# Substitutions at a nanobody interface with a Nocardia SagB-type dehydrogenase

The starting design is a 122-residue nanobody (VHH) that sits against a strand and neighbouring helices and loop of a SagB-type dehydrogenase family enzyme from Nocardia. All structures and binding outcomes here are computed, not measured.

Target sequence: MRRRTVRDFAERPITAEAAGQLLWAAQGLVDGEHRTTPSAGGLYPLSVALTAGNVDGISPGVYHYEPTAHRLLCRSDEDPRGALRDAAIDDQPWLATAPAVLVLTADIDRATDHFADQPPHGRRGERYAYIETGHAAQNVYLQATALGLGTVLVGGFDETRLVTTIPALCPAGHRPTALLPVGHPAGPRSGGSPLDGR

Starting nanobody: QVQLQESGGGSVQAGGSLTLSCAASGYSNIINTIGWFRQAPGKENEGVAAILSSGGSTTYADSVKGRFTISRDNAKDTVYLRMNSLKPEDTAIYYCASLGLFRRLSKEPDYWGQGTQVTVSS

The two are predicted to dock like this:
């Protein structure tokens, strides 16, 4: 199975079912205890939000994913595409046009406190949170590929501008660690080669 | 706190119609799937129909397609199951349940209502 990095999306919506499968791939609950993405010490400092702009069956808004019940909690009913356009940096115009964005967030302070007395002195928890962000993003890539959808991991963003522009984005105490816009790939010119994912 | 409460059960002759209601209080800010399940005496639970809480996306068991219709009134936070052309085999306790974002009727629900009895006499 070949995953696809996509930065150019068709205007076509994704379905609520597809969004649910992607959210589950990122942080879904398995066997009532563990999540689809592994977590050091079983801490699970990550959460995932959905900015829905064009998702059939989900009104435009900002949603937090609840793994225990596999559901979305609405935190804003404002269409996020205008705010995403305002928060985008120079070379990310597709953030505003993607039908949905999965936003990985982490309680970095909780992770830091949990591992505080272990090498590397106070920084192990933060390191794990970002490693786990990568695991979650990879699971989303694989699931999107299986669904015929495309995505890209965006780690380069202005955190302050993003959370100021979209106040409902993160749970309390969390900060965003990665953005994953998802959608149907636009035409044959998207991606092009395996090296585009770099 | 979310709660599911069924109503509208009763007795009807074969060929008749009945509409069940599921009051889904506490779901106003939640996106999930609500489904109807039934258990006949001595039988296992069977998924009947499911609808995404925002409406529009529906699924039906083969045994009820064309006879049953699931719908949602978001203003009333209520899911309906309209049952037409009822048969004695439809006799069961009907349960409203939360399925999360899964639409599959075979997925075990996370949360159940108390149930309402439907009896179809021949």
């Amino acid at each position: 199975m070949r995953r696809r990095t996509v930065r150019d999306f068709a205007e076509r919506p994704i379905t609520a079912e597809a969004a649910g499968q992607l959210l589950w791939a990122a942080q879904g609950l398995v066997d009532g205890e563990h999540r689809t993405t592994p977590s050091a010490g079983g801490l699970y400092p990550l959460s995932v939000a959905l900015t829905a702009g064009n998702v059939d069956g989900i009104s435009p808004g900002v949603y937090h994913y609840e793994p225990t019940a596999h559901r979305l909690l609405c935190r804003s009913d404002e269409d996020p595409r205008g705010a995403l356009r305002d928060a985008a940096i120079d070379d990310q115009p597709w953030l505003a046009t993607a039908p949905a964005v999965l936003v990985l967030t982490a309680d970095i302070d909780r992770a830091t406190d949990h591992f505080a007395d272990q090498p590397p002195h106070g920084r192990r928890g933060e390191r794990y949170a970002y490693i786990e962000t990568g695991h979650a993003a990879q699971n989303v890539y694989l699931q999107a590929t299986a669904l015929g959808l495309g995505t890209v991991l965006v780690g380069g963003f202005d955190e302050t501008r993003l959370v100021t522009t979209i106040p409902a984005l993160c749970p309390a105490g969390h900060r965003p660690t990665a953005l994953l816009p998802v959608g149907h790939p636009a035409g044959p010119r998207s991606g092009g080669s395996p090296l585009d994912g770099r | 706190q979310v709660q599911l409460q069924e109503s509208g059960g009763g007795s009807v002759q074969a060929g008749g119609s009945l509409t069940l209601s599921c009051a889904a209080s506490g779901y106003s800010n939640i996106i999930n799937t609500i489904g109807w399940f039934r258990q006949a005496p001595g039988k296992e639970n069977e998924g009947v129909a499911a609808i995404l809480s925002s409406g529009g996306s529906t699924t039906y068991a083969d045994s009820v397609k064309g006879r049953f219709t699931i719908s949602r009134d978001n203003a009333k936070d209520t899911v309906y199951l309209r049952m037409n052309s009822l048969k004695p085999e439809d006799t069961a306790i009907y349960y409203c349940a939360s399925l999360g974002l899964f639409r599959r009727l075979s997925k075990e629900p996370d949360y159940w209502g108390q149930g309402t009895q439907v009896t179809v006499s021949s």

Residues are numbered sequentially along each chain, not by an antibody scheme. In CDR1, Asn29 and Ile31 form backbone hydrogen bonds with the target's Cys74 and Leu72, and Leu101 of CDR3 does the same with its His70. CDR2 lies against the target's Ala16 and Gly57.

Each round modifies the best design so far, called the reference. Substituted residues always belong to the nanobody, and their contact partners to the target.

## The target strand and its flanks

Round 1 tests Ser54→Phe + Phe102→Leu. Ser54 hydrogen-bonds to the backbone of Gly57, and Phe102 rests against Trp24 and His70. The model suggests that the pair lowers affinity. Phe54 only grazes Gly57, and Leu102 keeps His70 but not Trp24. Either loss could matter, although neither is tested alone.

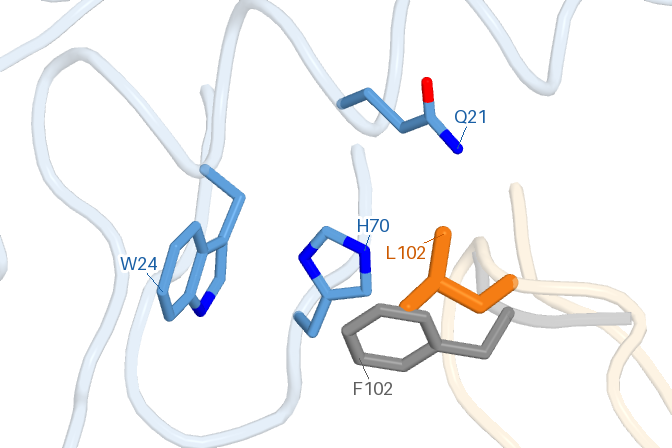
Phe102→Leu near target Gln21, Trp24 and His70, with the old side chain gray, the new one orange and target residues blue. Throughout, dashed lines are the polar contacts of just the one model drawn; the description keeps to bonds found in a majority of the models.

Round 2 tests Ile30→Glu, where isoleucine lies against Arg71 and Leu73. This variant is predicted to bind less tightly than the reference. Glu30 keeps both contacts and adds a salt bridge with Arg71. The ion pair probably fails to repay the cost of drawing a carboxylate out of water and placing it beside a leucine.

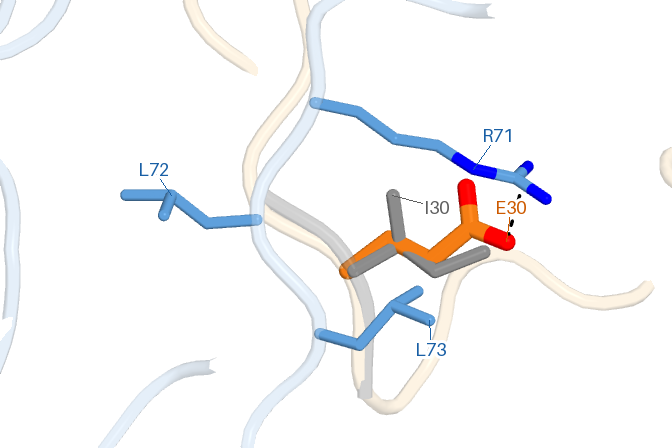
Ile30→Glu beside target Arg71, Leu72 and Leu73.

Round 3 tests Phe102→Val + Arg103→Asn, replacing the ring against Trp24 and His70 and the arginine that forms a salt bridge with Glu17. After these substitutions, the nanobody is expected to hold the target more tightly, and this variant becomes the reference. Val102 only brushes His70, and Asn103 scarcely reaches Glu17. The contacts do not explain the gain, but the original interactions appear dispensable.

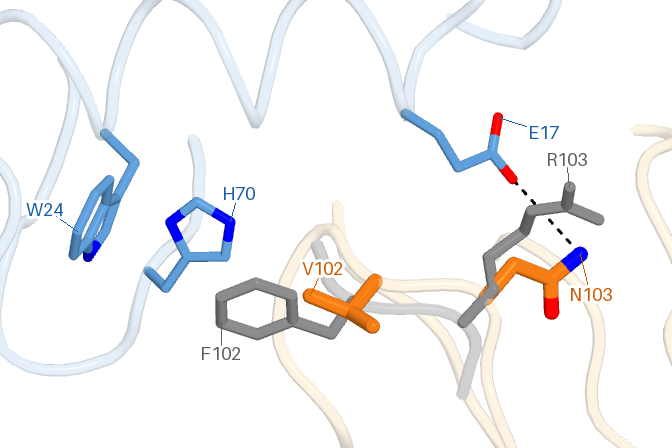
Phe102→Val + Arg103→Asn with target Glu17, Trp24 and His70.

Round 4 tests Asn29→Met + Ile30→Asp + Leu52→Val + Gly100→Thr. Asn29 pairs with the Cys74 backbone, Ile30 covers Arg71 and Leu73, Leu52 meets Ala16 and Gly57, and Gly100 skims Ala69 and His70. The model suggests a large drop in affinity and cannot place the variant reliably. An acid at position 30 may again be unfavorable, but the other changes could equally contribute.

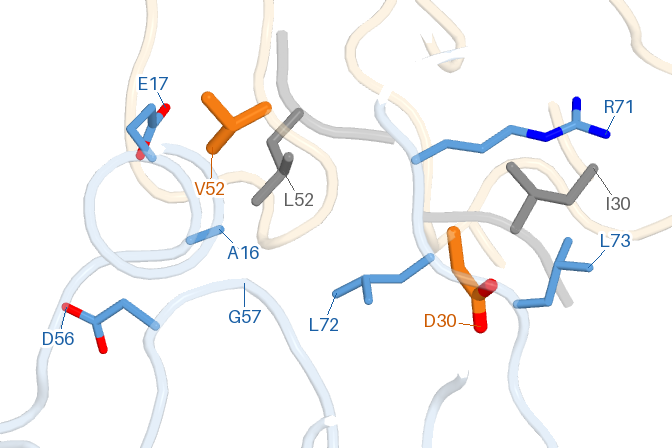
Ile30→Asp + Leu52→Val, overlaid on the earlier pose near target Ala16, Gly57, Arg71 and Leu73.

## CDR3 between helix and strand

Round 5 tests Leu101→Ile. The leucine nestles among Gly20, His70, Arg71 and Leu72. The variant is predicted to bind about as tightly as the reference, which is retained. Ile101 preserves these contacts and the backbone bond to His70, suggesting that the site accepts either branching pattern in an aliphatic side chain of this size.

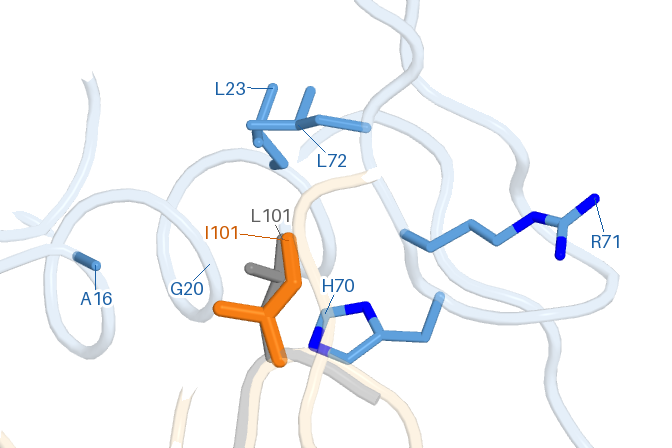
Leu101→Ile among target Ala16, Gly20, His70, Arg71 and Leu72.

Round 6 tests Asp110→Thr, at a residue in marginal contact with Ala69. After this substitution, the computed hold on the target is about the same, and the reference stands. Thr110 is just as peripheral, so the charge here probably matters little.

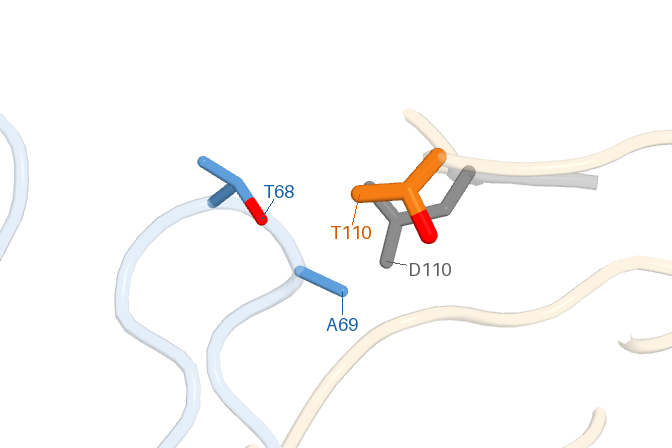
Asp110→Thr near target Thr68 and Ala69.

Round 7 tests Leu101→Phe + Asn103→Gly. Leu101 sits between Gly20 and the strand, while Asn103 lightly touches Glu17. The model suggests that affinity falls sharply. The pose shifts: Phe101 gains Ala16, Ile58 and a further hydrogen bond to His70 but loses Arg71, while Gly103 has no lasting partner. The bulkier ring may displace the nanobody, or glycine may loosen the loop.

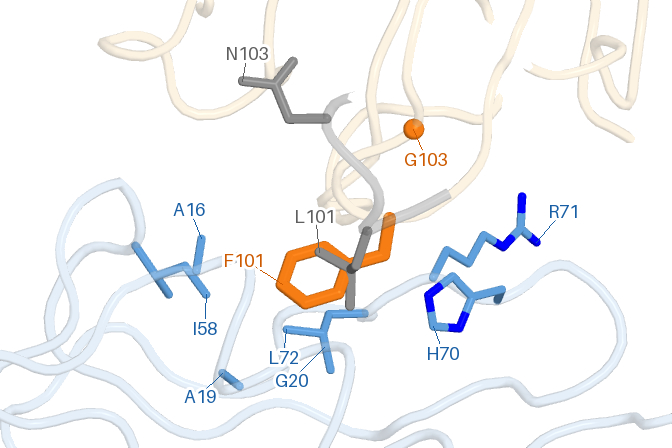
Leu101→Phe + Asn103→Gly with target Ala16, Gly20, Ile58, His70, Arg71 and Leu72.

## Contacts across the three CDRs

Round 8 tests Ile30→Leu + Ser54→Arg + Ser57→Pro + Leu101→Ile. Ile30 lies on Arg71 and Leu73, Ser54 bonds to Gly57, the nanobody's Ser57 has no stable contact, and Leu101 occupies the site by Gly20. The variant is predicted to bind more tightly and becomes the reference.

Leu30 keeps the same partners, and Ile101 now also reaches Ala16. Arg54 gives up the hydrogen bond for glancing contacts with Ser59, Tyr63 and Cys74, while Pro57 grazes the target's Gly57. Better nonpolar fit or a stiffer CDR2 could be responsible. Since Leu101→Ile was neutral alone, the gain probably involves the other substitutions.

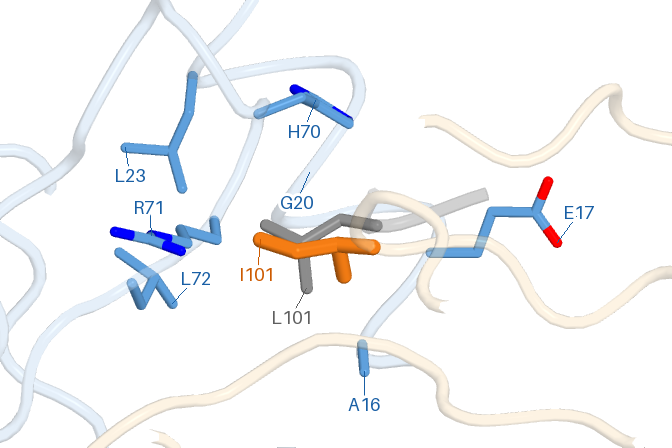
Leu101→Ile with target Ala16, Glu17, Gly20, His70 and Leu72.

Round 9 tests Leu30→Ile + Asn32→Leu + Ile101→Tyr + Arg104→Asn. Leu30 covers Arg71 and Leu73, Asn32 brushes Arg71, Ile101 lies between Ala16, Gly20 and the strand, and Arg104 forms a salt bridge with Glu17 in this reference. After these substitutions, the nanobody is expected to hold on far more loosely, and its position is uncertain. Isoleucine has already been accommodated at position 30, so crowding by Tyr101 or loss of the salt bridge seems a likelier cause.

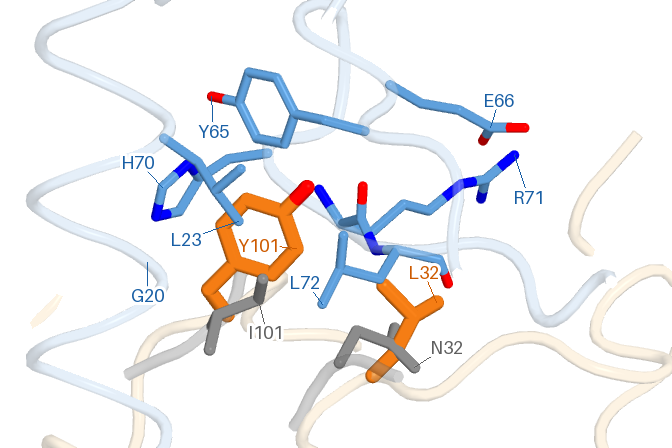
Ile101→Tyr + Asn32→Leu, overlaid on the earlier pose near target Gly20, His70, Arg71 and Leu72.

Round 10 tests Ile31→Leu + Ile101→Tyr. Ile31 rests against Ile58, Tyr63 and Leu72, and Ile101 also meets Leu72. The model suggests much lower affinity and finds no dependable arrangement. Every variant with an aromatic residue at position 101 has fared badly, consistent with limited room there, although Leu31 may share the blame.

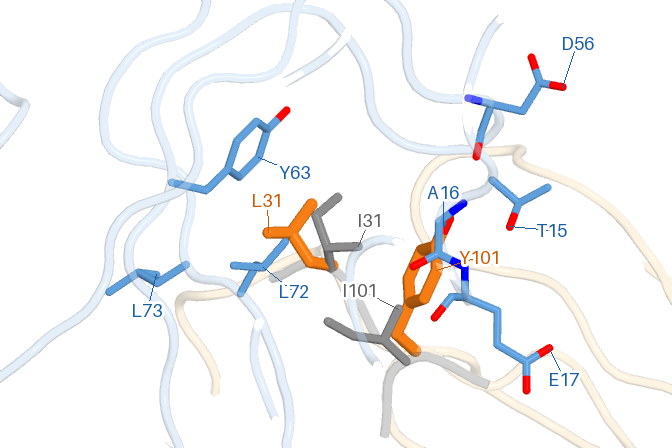
Ile101→Tyr + Ile31→Leu, overlaid on the earlier pose near target Ala16, Tyr63 and Leu72.

Round 11 tests Asn103→Leu, where asparagine makes only faint contact with Glu17. The variant is predicted to bind more tightly and becomes the reference. The backbone of Leu103 hydrogen-bonds to Glu17, while Leu52 loses its contact with Gly57. Because the new bond comes from the main chain, leucine may help indirectly by favoring a suitable loop conformation.

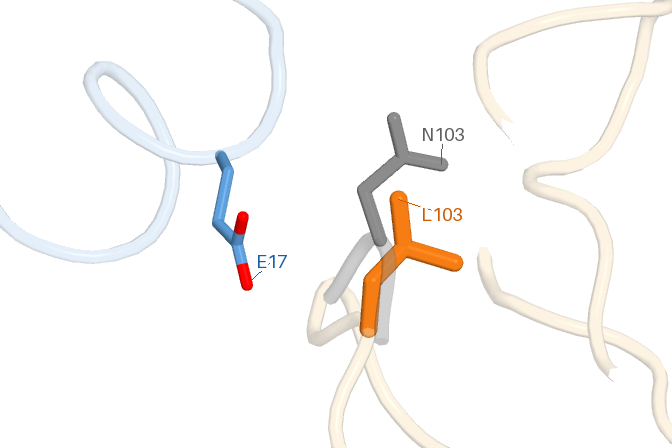
Asn103→Leu beside target Glu17.

Round 12 tests Leu30→Met + Ser53→Asn + Arg54→Phe + Leu103→Tyr. Leu30 contacts Arg71 and Leu73, Ser53 skims Gly57, Arg54 now has no consistent partner, and Leu103 bonds to Glu17. After these substitutions, the computed hold is far weaker, with no trustworthy pose. Disturbing the contacts at positions 30 and 103 together may be costly, but no individual cause can be assigned.

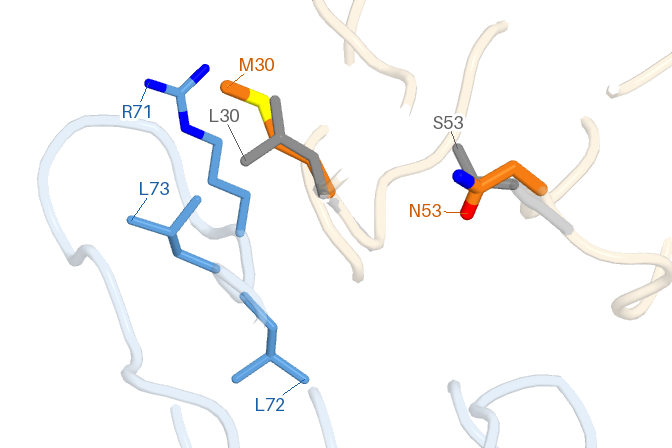
Leu30→Met + Ser53→Asn with target Arg71, Leu72 and Leu73.

## The nonpolar surface around Leu72 and its rim

Round 13 tests Asn29→Phe + Ile31→His + Gly100→Ser + Ile101→Glu. Asn29, Ile31 and Ile101 bond to the strand's backbone, both isoleucines lie against Leu72, and Gly100 brushes Ala69 and His70. The model suggests a steep loss of affinity and leaves the binding mode unresolved. Polar and charged side chains plausibly suit this largely hydrophobic surface poorly.

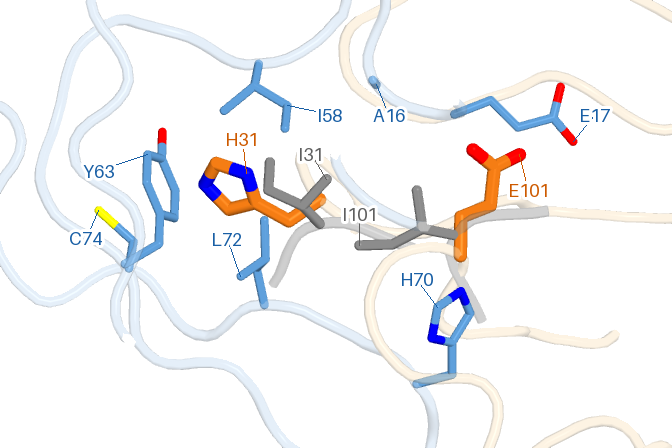
Ile101→Glu + Ile31→His, overlaid on the earlier pose near target Ala16, Ile58, Tyr63, His70 and Leu72.

Round 14 tests Ile31→His + Leu52→Phe + Val102→Ile + Asp110→Leu. Ile31 contacts Ile58, Tyr63 and Leu72, Leu52 meets Ala16, and Val102 and Asp110 graze Glu17 and Ala69, respectively. The variant is predicted to bind far less tightly and cannot be positioned with confidence. His31 is shared with the previous round and is a reasonable suspect, though Phe52 could also crowd the helix.

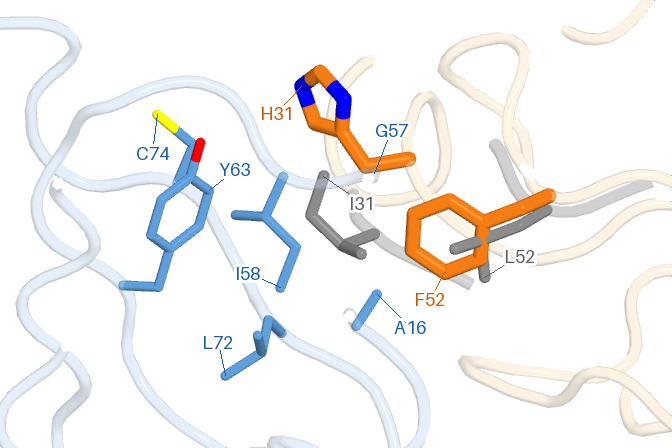
Ile31→His + Leu52→Phe, overlaid on the earlier pose near target Ala16, Ile58, Tyr63 and Leu72.

Round 15 tests Leu30→Met + Ser53→Ala + Arg54→Ser + Gly100→Glu. Leu30 lies on Arg71 and Leu73, Ser53 skims Gly57, Arg54 lacks a steady partner, and Gly100 passes close to Ala69 and His70. After these substitutions, the nanobody is expected to hold the target much more loosely, with no reliable placement. All replacements of Gly100 occur in poor variants, so space or backbone geometry may favor glycine, but it is never changed alone.

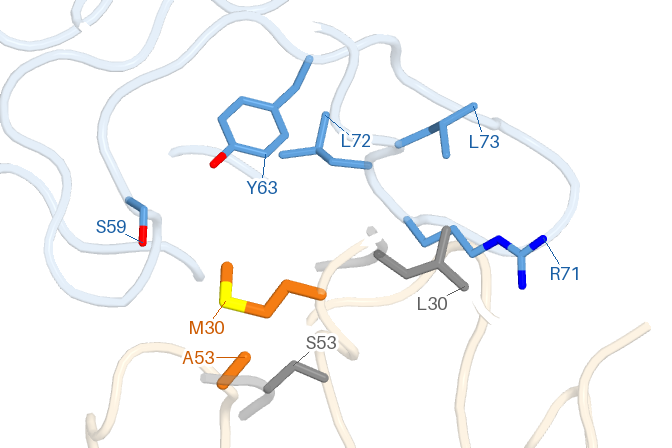
Leu30→Met + Ser53→Ala, overlaid on the earlier pose near target Tyr63, Arg71 and Leu73.

## The resulting interface

The best design is the round 11 variant, which differs from the start by Ile30→Leu + Ser54→Arg + Ser57→Pro + Leu101→Ile + Phe102→Val + Arg103→Leu. It is predicted to bind far better than the starting nanobody, and its interface is modelled with confidence.

Final nanobody: QVQLQESGGGSVQAGGSLTLSCAASGYSNLINTIGWFRQAPGKENEGVAAILSRGGPTTYADSVKGRFTISRDNAKDTVYLRMNSLKPEDTAIYYCASLGIVLRLSKEPDYWGQGTQVTVSS

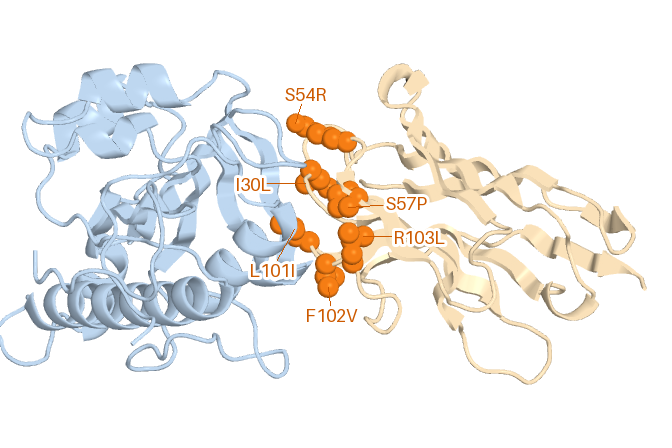
The final complex, with the target pale blue, the nanobody pale orange and side chains that differ from the start as orange spheres.

The predictions favor a binder whose backbone at positions 29, 31 and 101 pairs with the target's Cys74, Leu72 and His70, supported by branched aliphatic side chains. These are leucine or isoleucine at 30 over Arg71 and Leu73, isoleucine at 31 against Ile58, Tyr63 and Leu72, leucine at 52 on Ala16, and isoleucine or leucine at 101 between helix and strand. Leucine is preferred to asparagine at 103, where the backbone bonds to Glu17. Position 110 tolerates threonine, and neither a ring at 102 nor a hydrogen bond from 54 appears essential.

The predictions disfavor glutamate at 30, even with a salt bridge. On weaker evidence from combined substitutions, they also argue against aromatic or charged residues at 101, histidine at 31 and replacing Gly100.